The binder covers a largely loop-built surface of its target, a metallo-beta-lactamase domain-containing protein from the Terrabacteria group. Hydrophobic side chains line this surface, with charged ones among and around them.

Target sequence: MEIKTYVAGPFMTNTYLIINDKKGIIVDPTIGLEKYIDDIKKINITAILLTHCHIDHIASAHLFDAPIYMSKIDAINIKDNRINLSNTFGIPFIFPSNNIIGLDDEVLSLNNLKIECILTPGHTSGGMCFLINDSLFSGDTLFQVGIGRTDFPTGNMNDLKKSLLKLKCLPKNTKIYPGHGELSTLEFELKYNPYLK

Starting minibinder, 79 residues: MIDIEKLARIEPIKGKDGRYEMLVEIKDLKEAYEIAQAMKELGEKIEKKDVSNLFSFKIFKKDGKLYLAIQPPSSALRI

The two are predicted to dock like this:
């Protein structure tokens, strides 16, 4: 398994390309991903994983002809431009609604990878982390020395605190691939992140 | 309304100090102004206050092309 990071757009959002068995999975296709599309499409993209429904994590999903996997809750919310924040930021947007597979806490098998889907509401009501091997794609739940904000629609700080308790139970060597900013490890975040004590 | 097609062309680039700078090719000074105003509006909506003074903008020419470099406020613009 190989992981490539693409940082693009005005929100400096991390898009990840997960490569296994010559097939790719895109995590959170951000605004402005078009400039990297020729590099990305050297690999056959078979699935899209969305950590949550905010515009900067979903805006380039249309570039790929692949099924979209996300929480059931944010799969509903993604079509509401008040909740996905496209209205707030004045971004004309209609999410392409074809081929969304809604998830609960469950395990997927994609490209011979076991993917643990972990509901982590708080930043949005349907936030989700994906754990693949020792790599956690945390979206906007957990950052290096930070956590997601909860002041946009469907945000809830009490939910986020409970979700962070779930993540604290993971192995300490878990690598953190956040929606924004630098990579980290759970060991580092347990020591230095004030929201994890 | 924020012009998303112009903002979609922004490329974040990690600088020498490890902080991101945003770079975008522009056709003329009018486009630089439009993008700068859009970024200031974006920052205000994210921070829920006027943060226009915290942006830095620089125009330069490289290999016959014009660029706008944007230094956002000290934190990333996160939503």
């Amino acid at each position: 398994m190989e992981i490539k990071t693409y940082v693009a757009g005005p929100f400096m959002t991390n898009t990840y390309l997960i490569i296994n068995d010559k097939k790719g999975i895109i995590v959170d296709p951000t605004i402005g991903l078009e400039k990297y599309i020729d590099d990305i499409k050297k690999i056959n993209i078979t699935a899209i994983l969305l950590t949550h429904c905010h515009i900067d994590h979903i805006a380039s999903a249309h570039l790929f002809d692949a099924p979209i996997y996300m929480s059931k809750i944010d799969a509903i919310n993604i079509k509401d431009n008040r909740i996905n924040l496209s209205n707030t930021f004045g971004i004309p947007f209609i999410f392409p609604s074809n081929n969304i597979i809604g998830l609960d806490d469950e395990v997927l098998s994609l490209n011979n990878l076991k993917i643990e889907c972990i509901l982590t509401p708080g930043h949005t009501s349907g936030g989700m982390c994906f754990l693949i091997n020792d790599s956690l794609f945390s979206g906007d739940t957990l950052f290096q020395v930070g956590i997601g904000r909860t002041d946009f629609p469907t945000g809830n700080m009490n939910d986020l605190k409970k979700s962070l308790l779930k993540l604290k139970c993971l192995p300490k060597n878990t690598k953190i691939y956040p929606g924004h900013g630098e990579l980290s490890t759970l060991e580092f975040e347990l020591k230095y992140n004030p929201y994890l004590k | 309304m924020i012009d998303i097609e112009k903002l979609a062309r922004i490329e974040p680039i990690k600088g020498k100090d490890g902080r991101y700078e945003m770079l975008v090719e522009i056709k003329d000074l009018k486009e630089a102004y439009e993008i700068a105003q859009a970024m200031k509006e974006l920052g205000e909506k994210i921070e829920k206050k006027d943060v226009s003074n915290l942006f830095s903008f620089k125009i330069f020419k490289k290999d016959g092309k014009l660029y706008l470099a944007i230094q956002p406020p000290s934190s990333a613009l996160r939503i």

Every structure and outcome here is a computed prediction, not a measurement. Edited residues belong to the binder, and the residues they touch belong to the target.

Round 1 tries p.Ile10Ser, in a loop where the isoleucine shares a backbone hydrogen bond with target Gly9. Honestly, the mutant looks like a big step backward in the prediction. That bond is gone, the serine's backbone bonds to Lys35 instead, and contacts shift elsewhere. The isoleucine side chain probably helps hold the backbone in register.

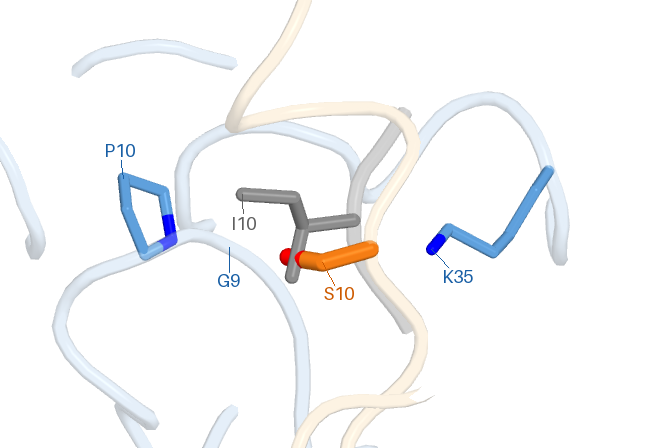
The p.Ile10Ser edit, with the old side chain gray, the new one orange, and target Gly9, Pro10 and Lys35 blue. In every panel, a dashed line is a polar contact in that particular model; only those that persist from model to model count as bonds in the text.

Round 2 is p.Met1Gly + p.Pro12Val. Met1 rests on Gly90, and Pro12, in the first strand, on Val7, Ala8 and Met12. Following these edits, the binder is predicted to bind less tightly. Valine keeps proline's partners, but glycine finds no lasting contact and binder Ile2 leaves Phe89. Either edit could be responsible.

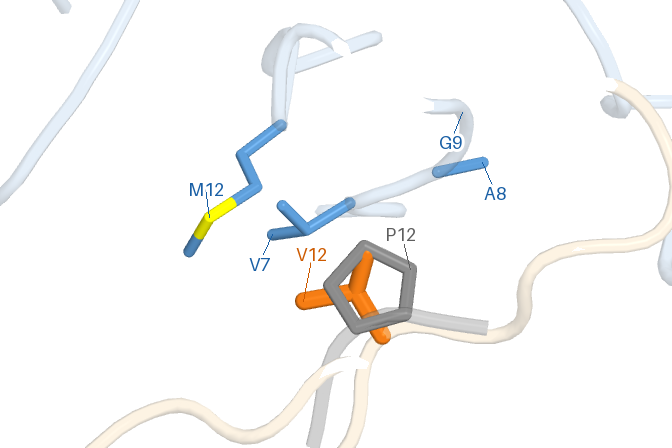
The p.Pro12Val edit beside target Val7, Ala8, Gly9 and Met12.

Round 3 puts p.Ile4Val + p.Arg9Tyr in the first helix, where Ile4 lies against Ile31 and Ile91, and Arg9 grazes Lys35. As a result, predicted affinity falls sharply. Val4 touches Ile91 and Pro92 but misses Ile31, and Tyr9 has no regular partner. Valine may be too short for this patch, though its effect isn't isolated.

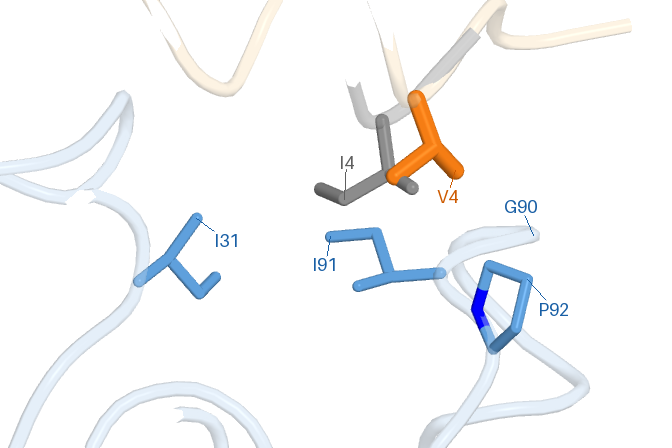
The p.Ile4Val edit with target Ile31, Ile91 and Pro92.

Round 4 tests p.Ala8Leu + p.Arg9Trp. Ala8 only brushes Ile31 and Gly32, as Arg9 does Lys35. Swapping these in is expected to leave a much weaker binder. Leu8 reaches Ile31 while binder Ile4 loses it, and tryptophan still just skims Lys35. The added bulk may displace existing packing.

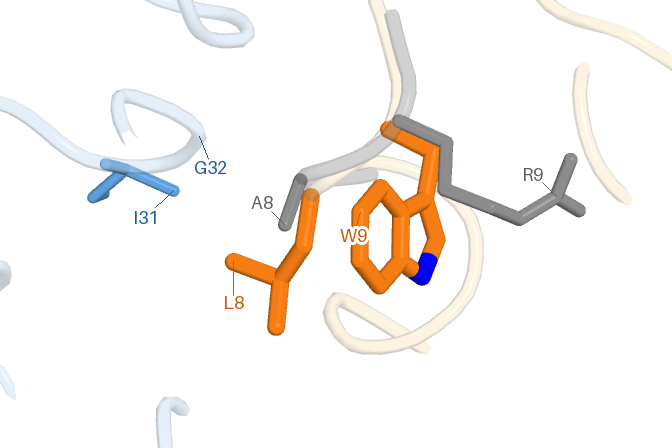
The p.Ala8Leu + p.Arg9Trp edits near target Ile31 and Gly32.

Round 5 is p.Ile4Leu + p.Leu77Met. Ile4 sits on Ile31 and Ile91, while Leu77, in the C-terminal loop, scarcely reaches Pro10, Phe11 and Met12. In this model, the pair appears to improve binding, and it becomes the running best. Leu4 keeps both partners and adds Phe93, and Met77 settles against Met12, although binder Ile2 loses Phe89. Both side chains plausibly fit their hydrophobic neighbors better, so neither gets sole credit.

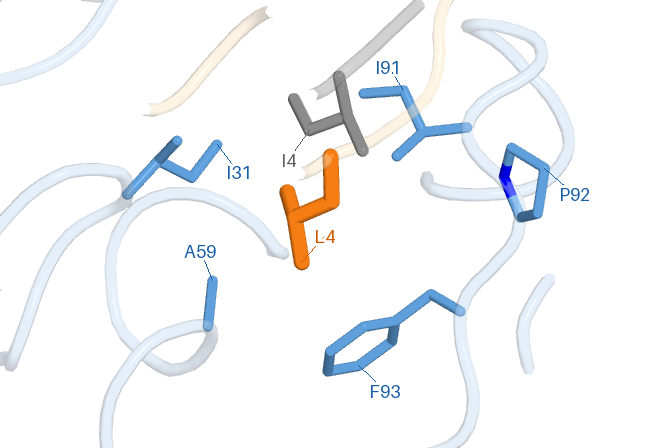
The p.Ile4Leu edit among target Ile31, Ala59, Ile91 and Phe93.

Round 6 combines p.Tyr20Ser + p.Leu42Asp + p.Lys45Ile. Tyr20, in the second strand, covers Val7 and Met12; in the second helix, Leu42 meets Phe11 and Phe89, and Lys45 leans on Phe89. Under these edits, predicted binding is far worse. No reliable pose emerges, so there are no new contacts to read. Removing a ring and putting a carboxylate against phenylalanines could both be costly.

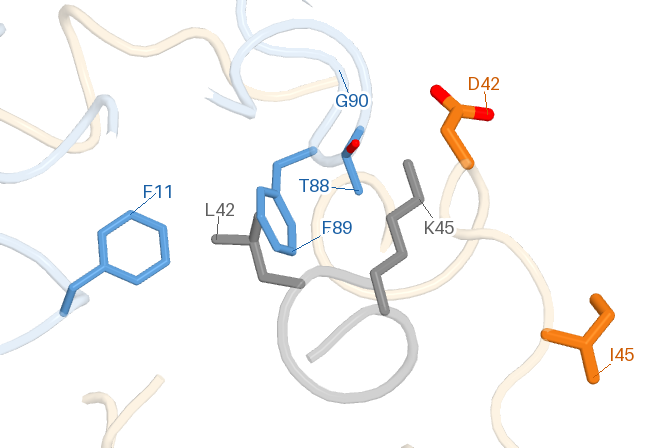
The p.Leu42Asp + p.Lys45Ile edits, overlaid on the earlier pose, near target Phe11 and Phe89.

Round 7 tries p.Ile46Thr + p.Met77Arg. Ile46, in the second helix, contacts Phe11 and Phe89 and bonds through its backbone to Arg149; Met77 touches Met12. Honestly, this prediction looks like a major setback. The binder cannot be placed with confidence. Both edits bring polar groups to greasy contacts, which may be the reason.

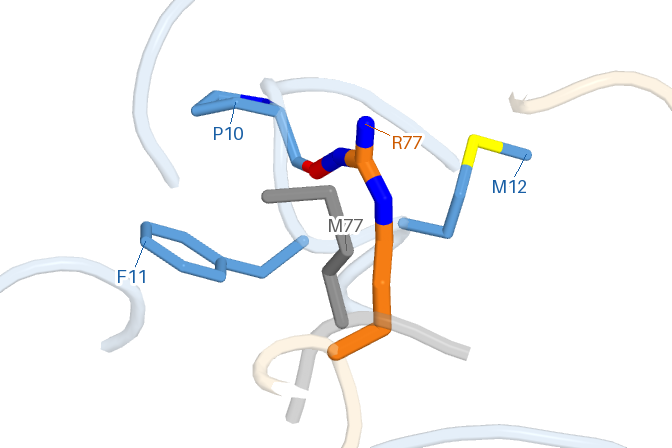
The p.Met77Arg edit with target Pro10, Phe11 and Met12.

Round 8 makes p.Leu42Ile, at the leucine facing Phe11 and Phe89. Following this edit, the binder is predicted to bind more tightly, and isoleucine is carried forward. It touches the same rings, while a few contacts elsewhere lapse, including binder Glu11 with Lys35 and binder Met22 with Met12. The contacts don't explain the gain.

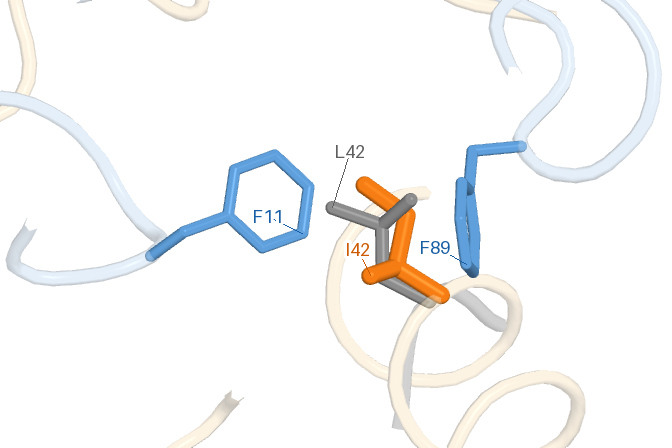
The p.Leu42Ile edit against target Phe11 and Phe89.

Round 9 is p.Lys45Tyr + p.Ile46Met + p.Arg78Lys. Lys45 touches Phe89, Ile46 both Phe11 and Phe89, and Arg78, in the tail, His180. As a result of these edits, computed affinity decreases. Tyr45 adds Thr88 and Phe152, and Lys78 adds Phe143, but Met46 loses Phe11 and binder Leu4 loses Ala59. The lost packing may matter more than the additions.

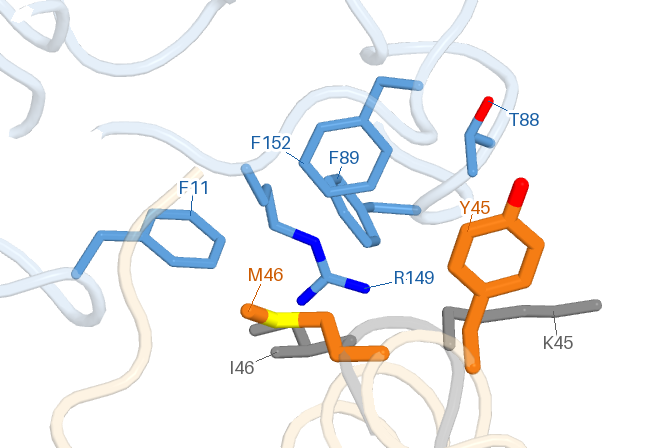
The p.Lys45Tyr + p.Ile46Met edits with target Phe11, Thr88, Phe89, Arg149 and Phe152.

Round 10 takes p.Pro12Val alone, with the proline now touching Val7, Ala8, Gly9 and Met12. Swapping in valine is predicted to give a weaker binder. Val12 loses Gly9 and binder Leu4 loses Ala59, though binder Met22 and Pro72 pick up Met12. Proline's ring probably fixes a backbone shape that suits this surface.

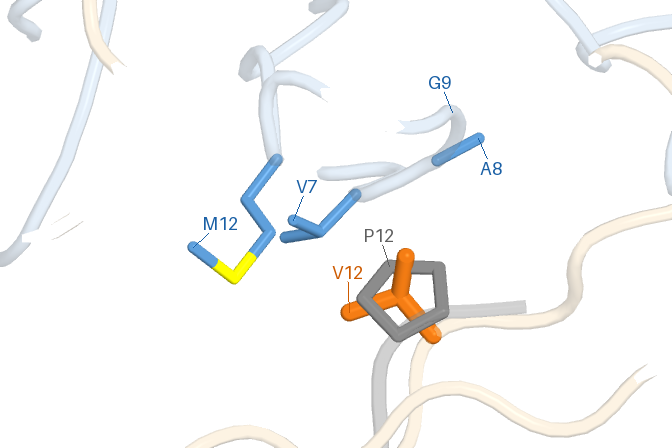
The p.Pro12Val edit facing target Val7, Ala8, Gly9 and Met12.

Round 11 combines p.Ala8Ser + p.Gly15Gln + p.Met22Leu. Ala8 lightly touches Ile31, Gly32, Glu34 and Lys35, Gly15 in the first strand has no consistent partner, and Met22 in the second rests on Pro10. In this model, the trio appears to bind better, and all three join the running best. Ser8 hydrogen-bonds to Glu34, Leu22 spans Pro10 and Met12, binder Glu11 regains Lys35, and Gln15 stays free. The small hydroxyl and the extra packing are plausible contributors, but neither is tested alone.

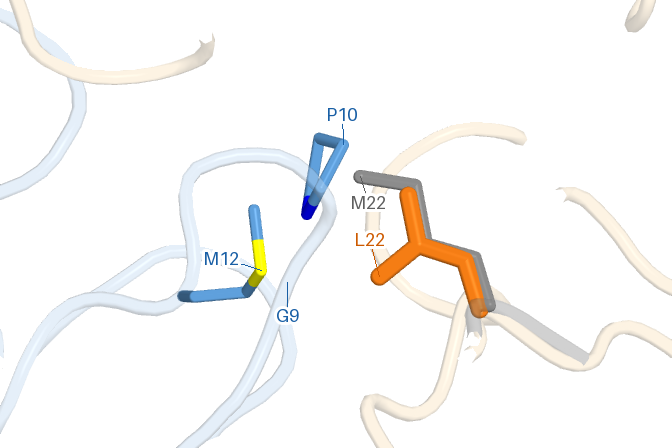
The p.Met22Leu edit beside target Gly9, Pro10 and Met12.

Round 12 tests p.Pro12Val + p.Arg19Lys. Pro12 still lies on Val7, Ala8, Gly9 and Met12, while Arg19, in the second strand, makes no lasting contact. Under this pair, modelled binding is much worse. There is no trustworthy pose. Losing proline is the natural suspect given round 10, but the lysine may contribute.

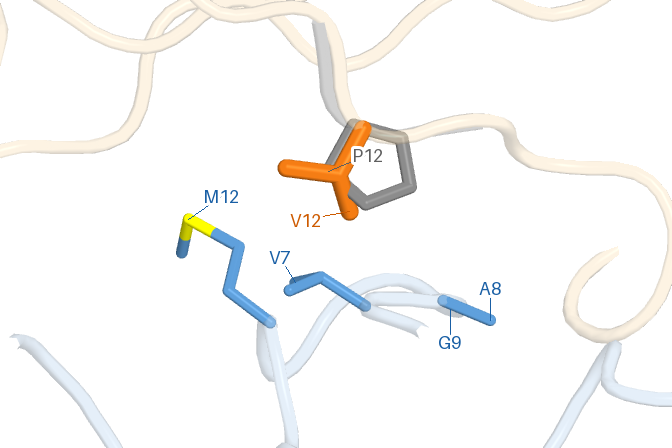
The p.Pro12Val edit, overlaid on the earlier pose, with target Val7, Ala8, Gly9 and Met12.

Round 13 puts p.Pro12Ile at that same contact. Honestly, the modelled mutant looks like a long step backward. The binder adopts a different pose, in which Ile12 has no stable hold on the target. As with valine, a branched hydrophobic side chain seems unable to replace proline's geometry.

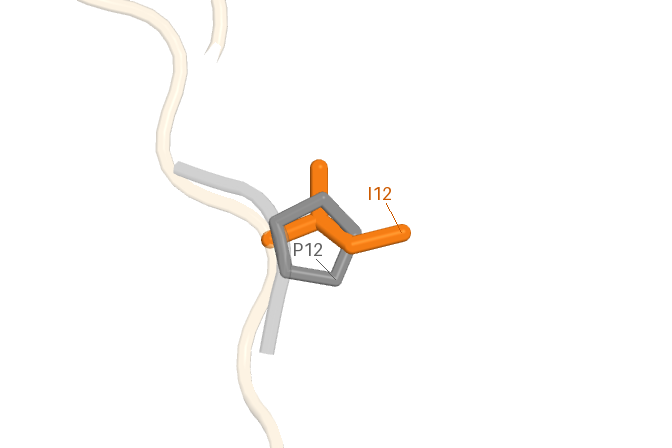
The p.Pro12Ile edit, with the old binder overlaid on the new pose and no target residue near enough to draw.

Round 14 is p.Glu11Met + p.Ile42His. Glu11, in the first strand, forms a salt bridge with Lys35, and Ile42 meets Phe11 and Phe89. Following these edits, the binder is expected to bind far less tightly. Its placement becomes uncertain. Methionine cannot keep the charge pair and histidine is more polar than isoleucine, so either could hurt.

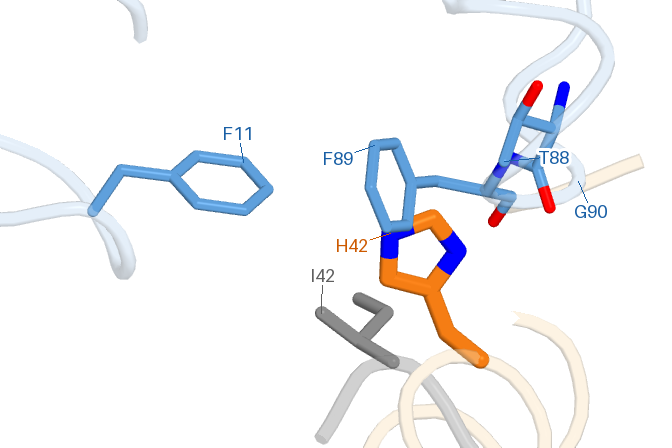
The p.Ile42His edit, overlaid on the earlier pose, near target Phe11 and Phe89.

Round 15 tries p.Ile42Val + p.Lys45Arg + p.Lys48Ile. Ile42 contacts Phe11 and Phe89, and Lys45 lies on Phe89 and bonds to Thr88's backbone. Lys48, in a loop, pairs with Asp151, close to the like-charged Arg149. As a result of the edits, predicted affinity drops steeply. No dependable pose is found. Thinner packing or the missing salt bridge might be responsible, but the edits can't be separated.

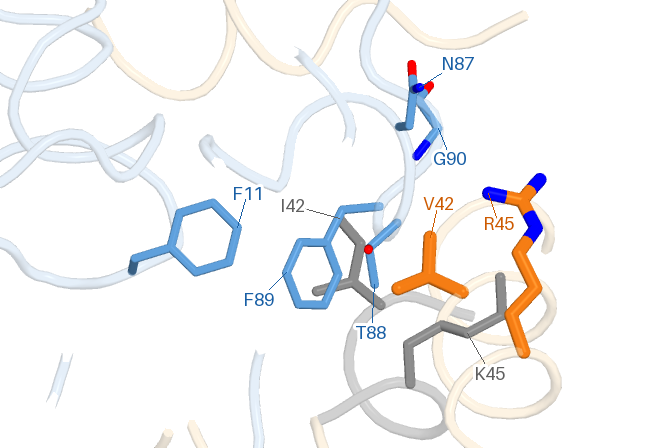
The p.Ile42Val + p.Lys45Arg edits, overlaid on the earlier pose, near target Phe11, Thr88 and Phe89.

The overall best is the round 11 design, carrying p.Ile4Leu + p.Ala8Ser + p.Gly15Gln + p.Met22Leu + p.Leu42Ile + p.Leu77Met. It is predicted to bind far better than the start, with a confidently modelled interface.

Final sequence: MIDLEKLSRIEPIKQKDGRYELLVEIKDLKEAYEIAQAMKEIGEKIEKKDVSNLFSFKIFKKDGKLYLAIQPPSSAMRI

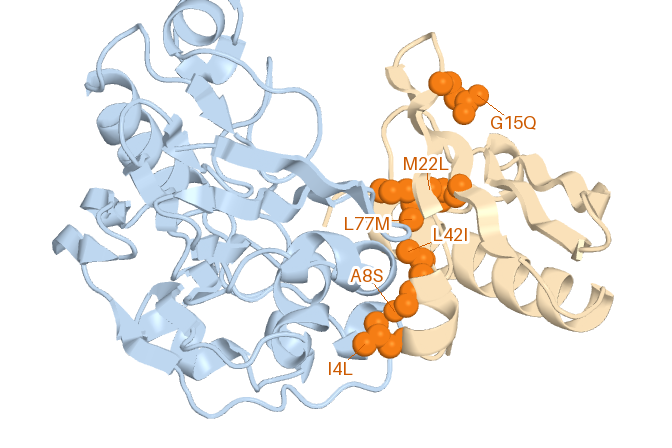
The whole final complex, with the target pale blue, the binder pale orange and side chains changed from the start as orange spheres.

The predictions favor well-fitted hydrophobic side chains around the target's Pro10, Phe11, Met12 and Phe89, supplied by binder Tyr20, Leu22, Ile42, Ile46 and Met77. They also favor a leucine at binder position 4, reaching Ile31, Ile91 and Phe93. Binder Ile79, never edited, nestles against Phe11, Phe89 and Phe152 and bonds through its backbone to His54 and His123. The favored design keeps polar links too, from binder Ser8 to Glu34, Glu11 to Lys35, Lys14 to Glu182, Lys45 to Thr88 and Lys48 to Asp151.

The clearest preferences, from single edits, are isoleucine at binder positions 10 and 42 and proline at 12. Combined edits argue more tentatively against shortening position 4, adding bulky hydrophobic groups at 8 and 9, and putting polar or charged side chains at 42, 46 or 77.